The binder, a nanobody, covers a mostly helical patch on a DUF4286 domain-containing protein from Sporocytophaga. Hydrophobic side chains there lie among acidic and polar ones, with strand residues at one edge. All structures and binding outcomes here come from a predictive model, and none has been measured experimentally.

Target sequence: MIIYNLTLVSLPEIQTKVLSEIKSNYIPALQKNKHGLNHKVMKVLSGEGNESTFALQVSFESQDNYISFIDTYEYILIEEIQKKFPNQVMPFATLLEEL

Starting binder: EVQLVESGGGLVQAGGSLGLSCSASGLSVSSSSTGWYRQAPGKQREFVARIFTDGSTRYADTVKGRFTISRDNAKNTVYLQMNSLKPEDTAVYYCSSFDELFRLYWGQGTLVTVSS

Predicted complex (target, then binder):
Amino acid sequence: MIIYNLTLVSLPEIQTKVLSEIKSNYIPALQKNKHGLNHKVMKVLSGEGNESTFALQVSFESQDNYISFIDTYEYILIEEIQKKFPNQVMPFATLLEEL
Amino acid sequence: EVQLVESGGGLVQAGGSLGLSCSASGLSVSSSSTGWYRQAPGKQREFVARIFTDGSTRYADTVKGRFTISRDNAKNTVYLQMNSLKPEDTAVYYCSSFDELFRLYWGQGTLVTVSS
């Protein structure tokens, strides 16, 4: 299982709005466009006290499915986040393999 | 060190053809998934074509039927043949590759200009 893990760092005062966008817009759009098998949002508890951090995880069956997501949609997702939260949310992605 | 080096860019008239090459070193194109992206001035980067490790291919709708991606494992090179070129195809074309460990590499790009 391959997991695209998108970390979203923001100031605490906007965390409710960021979570709302993840649940109401980003996850539903991923599901509608058939990107990924499972979609989870988690709050990162161990971090800087002056930051709020969420992890949006999208699971893929194969490398090809992940590559297709990167080729066709990941940049749209990132641009939508940056457009909604200009200079307020710092996204960065890591790729994980479930052992 | 992985390097991807694009070549073959230039000026071409609309309706013409141009072939791009992506020469790889430090990774094997036979065991990686190599593709082409393009970025026009003031626009977002967009996907063009990809050849997967099993040899299957995928194309953006805007280039289907006009562009062909292929791979020469002996030369460690991926090609993009572009036919029936339009002014809208004007962009910097980037080669990118995922290795067998899912690490993503980019070339520096080659400029294609299609004049009307």
């Amino acid at each position: 299982m391959i997991i695209y893990n998108l970390t979203l760092v923001s100031l605490p005062e906007i965390q409710t709005k960021v979570l709302s966008e993840i649940k109401s817009n980003y996850i539903p759009a991923l599901q509608k466009n058939k990107h990924g098998l499972n979609h989870k949002v988690m709050k990162v508890l161990s971090g800087e006290g002056n930051e709020s951090t969420f992890a949006l995880q999208v699971s893929f069956e194969s490398q090809d499915n992940y590559i297709s997501f990167i080729d066709t949609y990941e940049y749209i997702l990132i641009e939508e986040i940056q457009k909604k939260f200009p200079n307020q949310v710092m996204p960065f992605a890591t790729l994980l393999e479930e052992l | 060190e992985v390097q991807l080096v694009e070549s073959g860019g230039g000026l071409v008239q609309a309706g013409g053809s141009l072939g791009l090459s992506c020469s790889a070193s430090g990774l094997s194109v036979s065991s990686s998934s190599t593709g082409w992206y393009r970025q026009a001035p003031g626009k977002q980067r967009e996907f063009v074509a990809r050849i997967f490790t099993d040899g299957s291919t995928r194309y953006a709708d805007t280039v289907k039927g006009r562009f062909t991606i292929s791979r020469d494992n002996a030369k460690n090179t991926v090609y993009l043949q572009m036919n029936s070129l339009k002014p809208e195809d004007t962009a910097v074309y980037y080669c990118s590759s995922f290795d067998e460990l899912f690490r993503l590499y980019w070339g520096q790009g080659t400029l294609v200009t299609v004049s009307s």

Residues are numbered sequentially along each chain, not by an antibody scheme. At the start, the binder's Arg50, Phe52 and Phe98 surround target Ile67, while its Tyr37, Phe47, Arg50 and Arg58 meet target Asp71. Each step modifies the parent, meaning the best design so far, and is compared with it.

## Step 1: position 98

Replacing Phe98 with Ile in CDR3 is computed to be unfavorable. The parent's ring lies against target Tyr66, Ile67 and Ile70, whereas the variant cannot be placed reliably. A shorter, branched side chain may fit this surface poorly despite being hydrophobic. Phe98 stays.

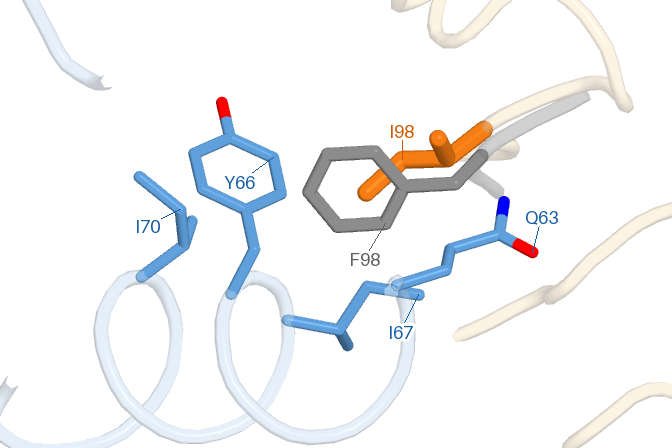
Phe98 to Ile near target Tyr66, Ile67 and Ile70, with the old side chain gray, the new one orange and target residues blue. Only one of the repeated predictions is pictured each time, with dashes for its possible hydrogen bonds; a bond that most other predictions lack is treated as absent in the text.

## Step 2: position 98

With Phe98 changed to Tyr, the binder is more likely to bind, by the model. The ring keeps target Ile67 but loses Tyr66 and Ile70, and the binder's framework Phe47 gains contact with target Thr72. These contacts do not clearly explain the improvement. Tyr98 is carried forward.

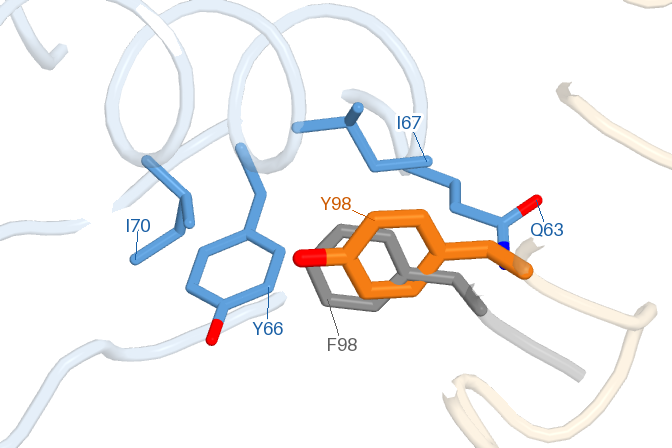
Phe98 to Tyr beside target Tyr66, Ile67 and Ile70.

## Step 3: positions 98 and 99

Tyr98 to Gly with Asp99 to Pro is computed to be strongly unfavorable, and no dependable complex emerges. Glycine removes the ring from target Ile67. Proline constrains the backbone where Asp99 makes a main-chain hydrogen bond to target Gln63. Either could be responsible, and both are dropped.

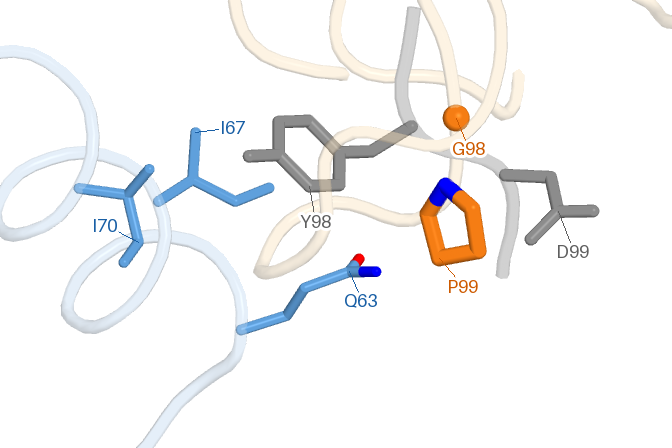
Tyr98 to Gly and Asp99 to Pro, overlaid on the parent's pose near target Gln63, Ile67 and Ile70.

## Step 4: position 50

Arg50 to His, in CDR2, makes binding much less likely, by the model. Arginine rests against target Ile67 and forms a salt bridge with Asp71; with histidine, the binder's placement is uncertain. Shorter and mostly uncharged, histidine probably cannot fill both roles. The parent stands.

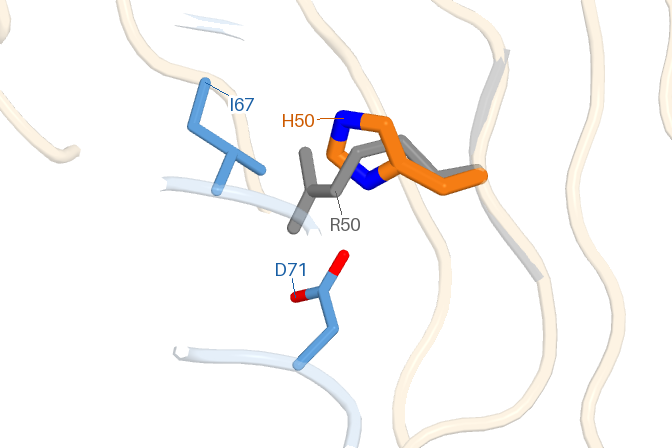
Arg50 to His, overlaid on the parent's pose beside target Ile67 and Asp71.

## Step 5: positions 50 and 58

Pairing Arg50 to Lys with Arg58 to Leu in CDR2 is computed to be highly unfavorable. The model finds no reliable arrangement. Lysine keeps the charge facing target Asp71 but lacks arginine's broad hydrogen-bonding group, and leucine cannot reproduce Arg58's hydrogen bond to target Ser68. The effects are not separable, and neither replacement is kept.

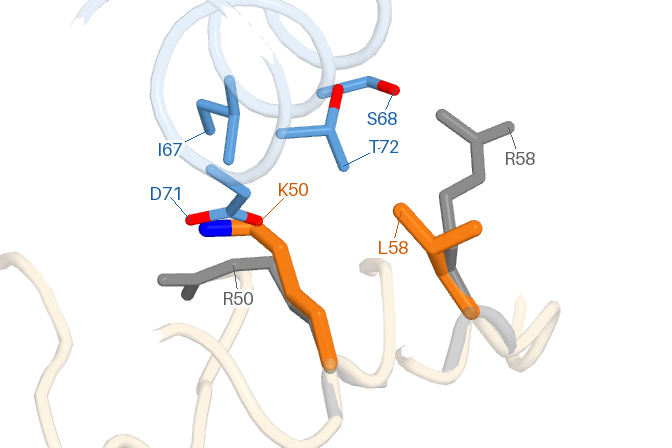
Arg50 to Lys and Arg58 to Leu, overlaid on the parent's pose near target Ile67, Ser68, Asp71 and Thr72.

## Step 6: positions 33 and 52

Ser33 to Pro in CDR1, together with Phe52 to Tyr in CDR2, is computed to be favorable. Where serine only grazes target Ile67, proline sits against both Gln63 and Ile67. Tyr52 retains the contacts with target Asp64 and Ile67, reaches Ser68 and hydrogen bonds to Asp71. The binder's Thr53 also gains hydrogen bonds to Asp64.

Closer packing and polar partners for the acidic residues plausibly both help, though neither replacement can be credited alone. This variant becomes the parent.

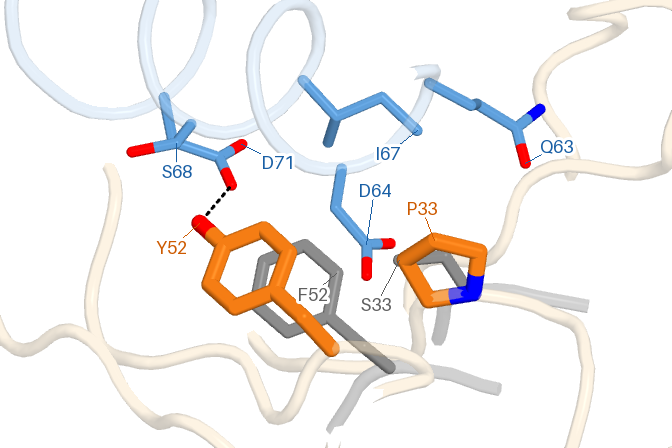
Ser33 to Pro and Phe52 to Tyr with target Gln63, Asp64, Ile67, Ser68 and Asp71.

## Step 7: position 102

Changing Phe102 to Glu in CDR3 leaves the binder far less likely to bind, by the model. Phenylalanine contacts target Ile2, Gln63, Tyr66 and Leu95. Glutamate keeps Leu95 and hydrogen bonds to Gln63, but loses Ile2 and Tyr66 as the binder shifts. A charge seems ill suited to this largely hydrophobic site, and Phe102 remains.

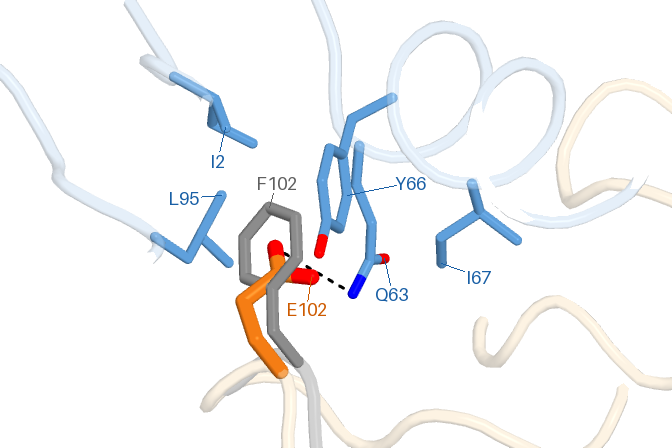
Phe102 to Glu among target Ile2, Gln63, Tyr66 and Leu95.

## Step 8: position 58

Arg58 to Ser is computed to be essentially neutral. In this parent, arginine only brushes target Ser68 and Thr72, and serine does the same. The position now appears peripheral, and the parent keeps Arg58.

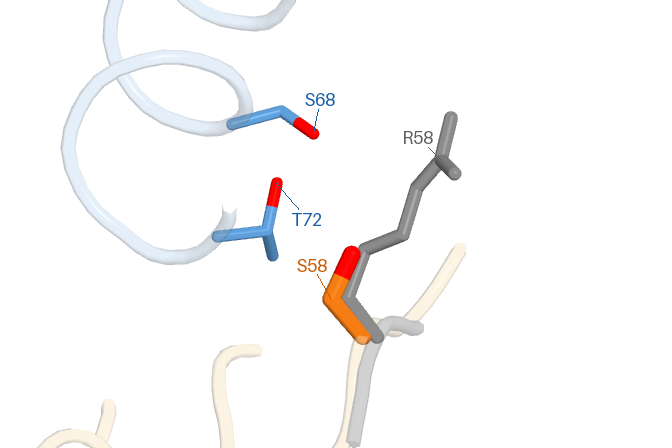
Arg58 to Ser near target Ser68 and Thr72.

## Step 9: positions 33 and 52

By the model, Pro33 to Thr with Tyr52 to Asn makes binding far less likely. The variant has no trustworthy placement. Both parent residues lie against target Ile67, and Tyr52 also reaches Asp71, so more polar replacements may weaken this shared packing. Their individual effects are unknown, and both are discarded.

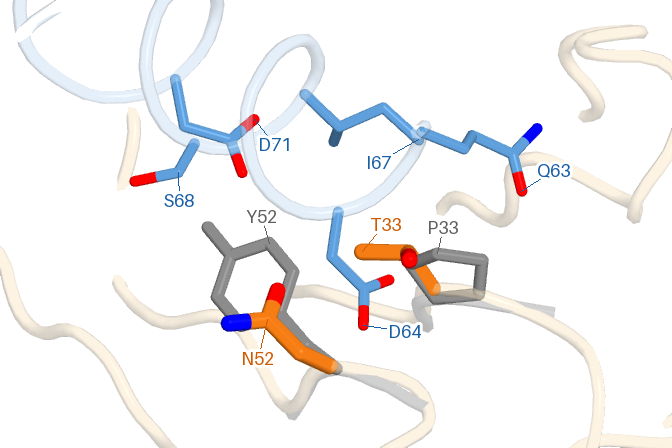
Pro33 to Thr and Tyr52 to Asn, overlaid on the parent's pose near target Gln63, Asp64, Ile67 and Asp71.

## Step 10: positions 50 and 102

The combination of Arg50 to Tyr and Phe102 to Asn is computed to be very unfavorable, leaving the complex poorly defined. Tyrosine cannot form the salt bridge to target Asp71, and asparagine offers little nonpolar surface to target Ile2, Tyr66 and Leu95. Either loss might suffice. The parent is unchanged.

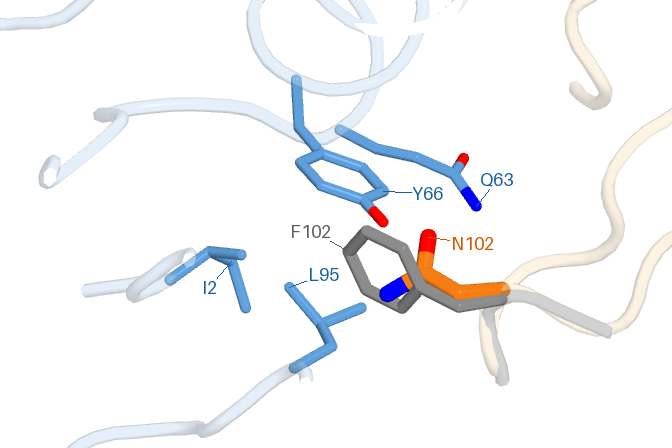
Phe102 to Asn, overlaid on the parent's pose among target Ile2, Gln63, Tyr66 and Leu95.

## Step 11: positions 53 and 102

Thr53 to Asn in CDR2, made with Phe102 to Tyr, yields a design more likely to bind, by the model. Asn53 preserves threonine's packing and hydrogen bonding with target Asp64 and adds a hydrogen bond to Gln63, as its amide can both donate and accept. Tyr102 meets the same target residues as phenylalanine. The contacts point toward Asn53, but this step alone cannot assign credit. Both are carried forward.

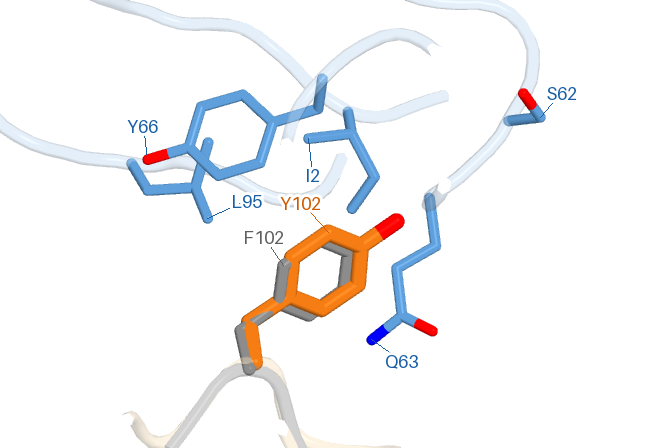
Phe102 to Tyr among target Ile2, Ser62, Gln63, Tyr66 and Leu95.

## Step 12: positions 50 and 58

Arg50 to His with Arg58 to Gln is computed to be strongly unfavorable. No reliable complex is predicted. Since Arg58 only skims the target and His50 alone behaved similarly in step 4, losing the salt bridge to target Asp71 is the likelier cause. Both arginines stay.

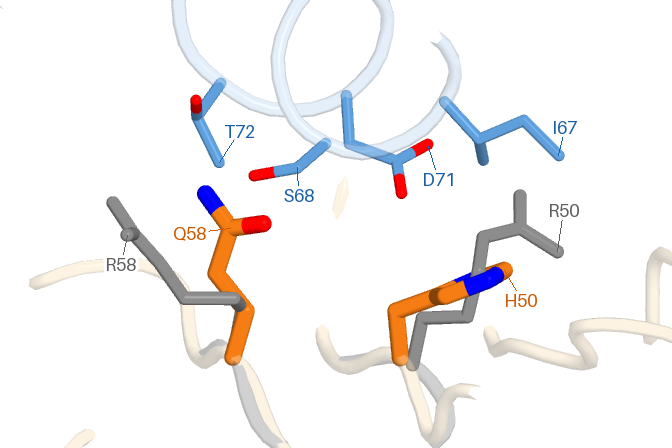
Arg50 to His and Arg58 to Gln, overlaid on the parent's pose near target Ile67, Ser68, Asp71 and Thr72.

## Step 13: positions 52 and 58

With Tyr52 to Leu and Arg58 to Lys, the binder is about as likely to bind as its parent, by the model. Leucine holds target Asp64 and Ile67 but gives up Ser68 and the hydrogen bond to Asp71, and the binder's Arg50 loses its packing against Asp71. Lys58 remains marginal, near target Ser68. Nonpolar bulk at 52 thus seems to matter more than the hydroxyl. The parent is retained.

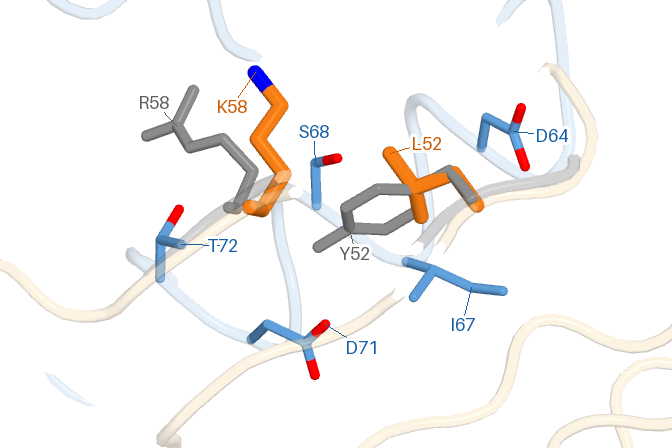
Tyr52 to Leu and Arg58 to Lys with target Asp64, Ile67, Ser68 and Asp71.

## Step 14: positions 54 and 58

Asp54 to His and Arg58 to Asp, both in CDR2, together make binding much less likely, by the model. The binder's position becomes uncertain. Asp54 makes a backbone hydrogen bond to target Asp64 despite their like charges. Histidine would relieve that repulsion but may disturb the loop, while Asp58 adds negative charge near an acidic surface. The cause is unresolved, and neither is kept.

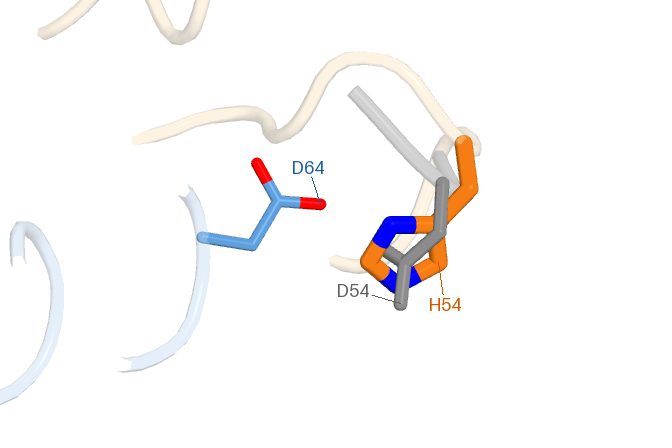
Asp54 to His, overlaid on the parent's pose beside target Asp64.

## Step 15: position 53

Lengthening Asn53 to Gln is computed to be highly unfavorable. Hydrogen bonds to target Gln63 and Asp64 give way to glancing contact, the binder shifts, and its Pro33 loses Gln63. The amide is the same, so the extra methylene probably puts it out of register. Asn53 stays.

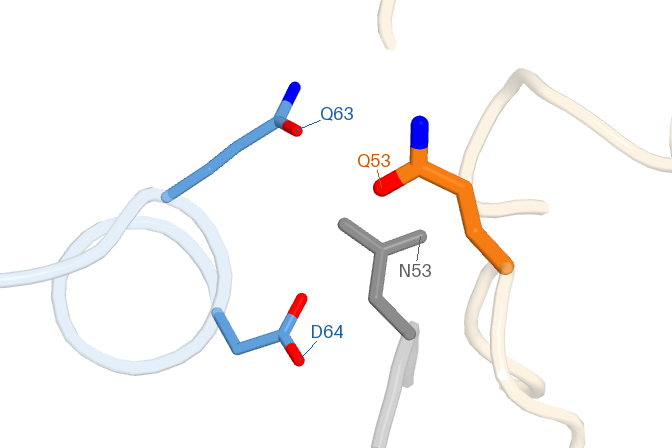
Asn53 to Gln beside target Gln63 and Asp64.

## Step 16: position 52

Tyr52 to Pro makes the design far less likely to bind, by the model. Tyrosine spans target Asp64, Ile67, Ser68 and Asp71, whereas proline makes no consistent contact and the binder sits differently. Proline probably lacks the reach and may distort CDR2. It is not adopted.

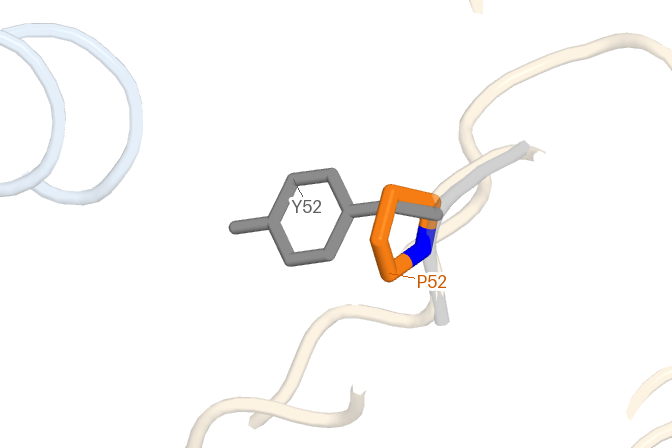
Tyr52 to Pro, with the parent binder overlaid on the variant's pose.

## Step 17: position 102

Returning Tyr102 to Phe is computed to make little difference. Either ring contacts target Ile2, Gln63, Tyr66 and Leu95. The hydroxyl appears dispensable, which points to Asn53 as the main source of the gain in step 11. The parent keeps Tyr102.

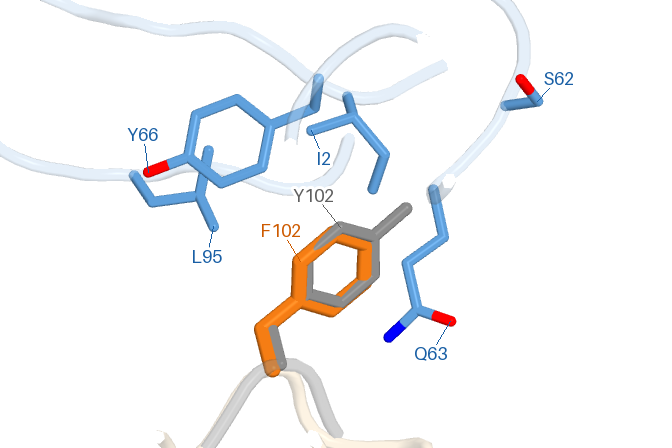
Tyr102 to Phe among target Ile2, Ser62, Gln63, Tyr66 and Leu95.

## Step 18: position 50

Arg50 to Val is computed to be very unfavorable, and the model cannot settle on a placement. Valine is hydrophobic enough to suit target Ile67, but lacks the length and charge to pair with Asp71. Arg50 is retained.

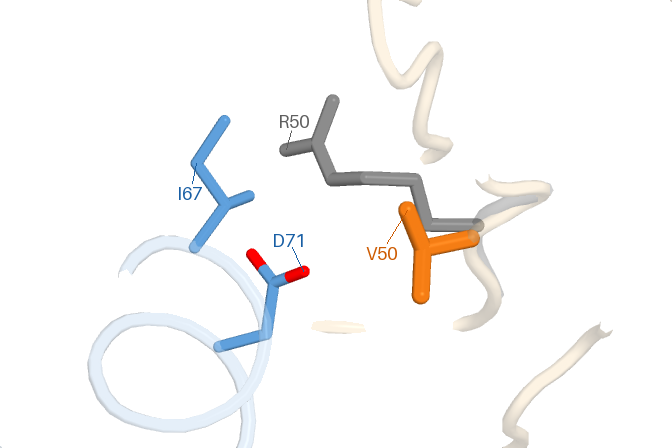
Arg50 to Val, overlaid on the parent's pose beside target Ile67 and Asp71.

## What the target favors

The best design comes from step 11 and carries Pro33, Tyr52, Asn53, Tyr98 and Tyr102. By the model, it is far more likely to bind than the starting design, and its interface is predicted with confidence.

Final binder: EVQLVESGGGLVQAGGSLGLSCSASGLSVSSSPTGWYRQAPGKQREFVARIYNDGSTRYADTVKGRFTISRDNAKNTVYLQMNSLKPEDTAVYYCSSYDELYRLYWGQGTLVTVSS

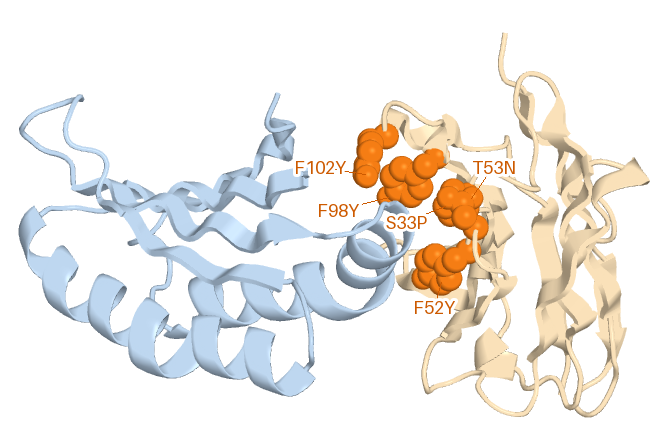
The final complex, with the target pale blue, the binder pale orange and side chains that differ from the start as orange spheres.

The predictions favor a binder that encloses target Ile67 and supplies polar partners to the residues around it. Binder Arg50 is central, lying against Ile67 while pairing with Asp71, which framework Tyr37 and Phe47 also contact. Every variant lacking this arginine is computed to fare much worse.

Around Ile67, the model favors tyrosine at binder position 98 and a sizeable, largely nonpolar side chain at 52, supported by Pro33. Asparagine at 53 has the length to bridge target Gln63 and Asp64. Position 102 calls for an aromatic ring, Phe or Tyr, against target Ile2, Tyr66 and Leu95. Position 58 tolerates serine or lysine in the later designs.

The predictions argue against isoleucine at 98, proline at 52, glutamine at 53 and glutamate at 102. Changes at 54 and 99, whose backbones hydrogen bond to the target, also warrant caution, although each is tested only alongside another replacement.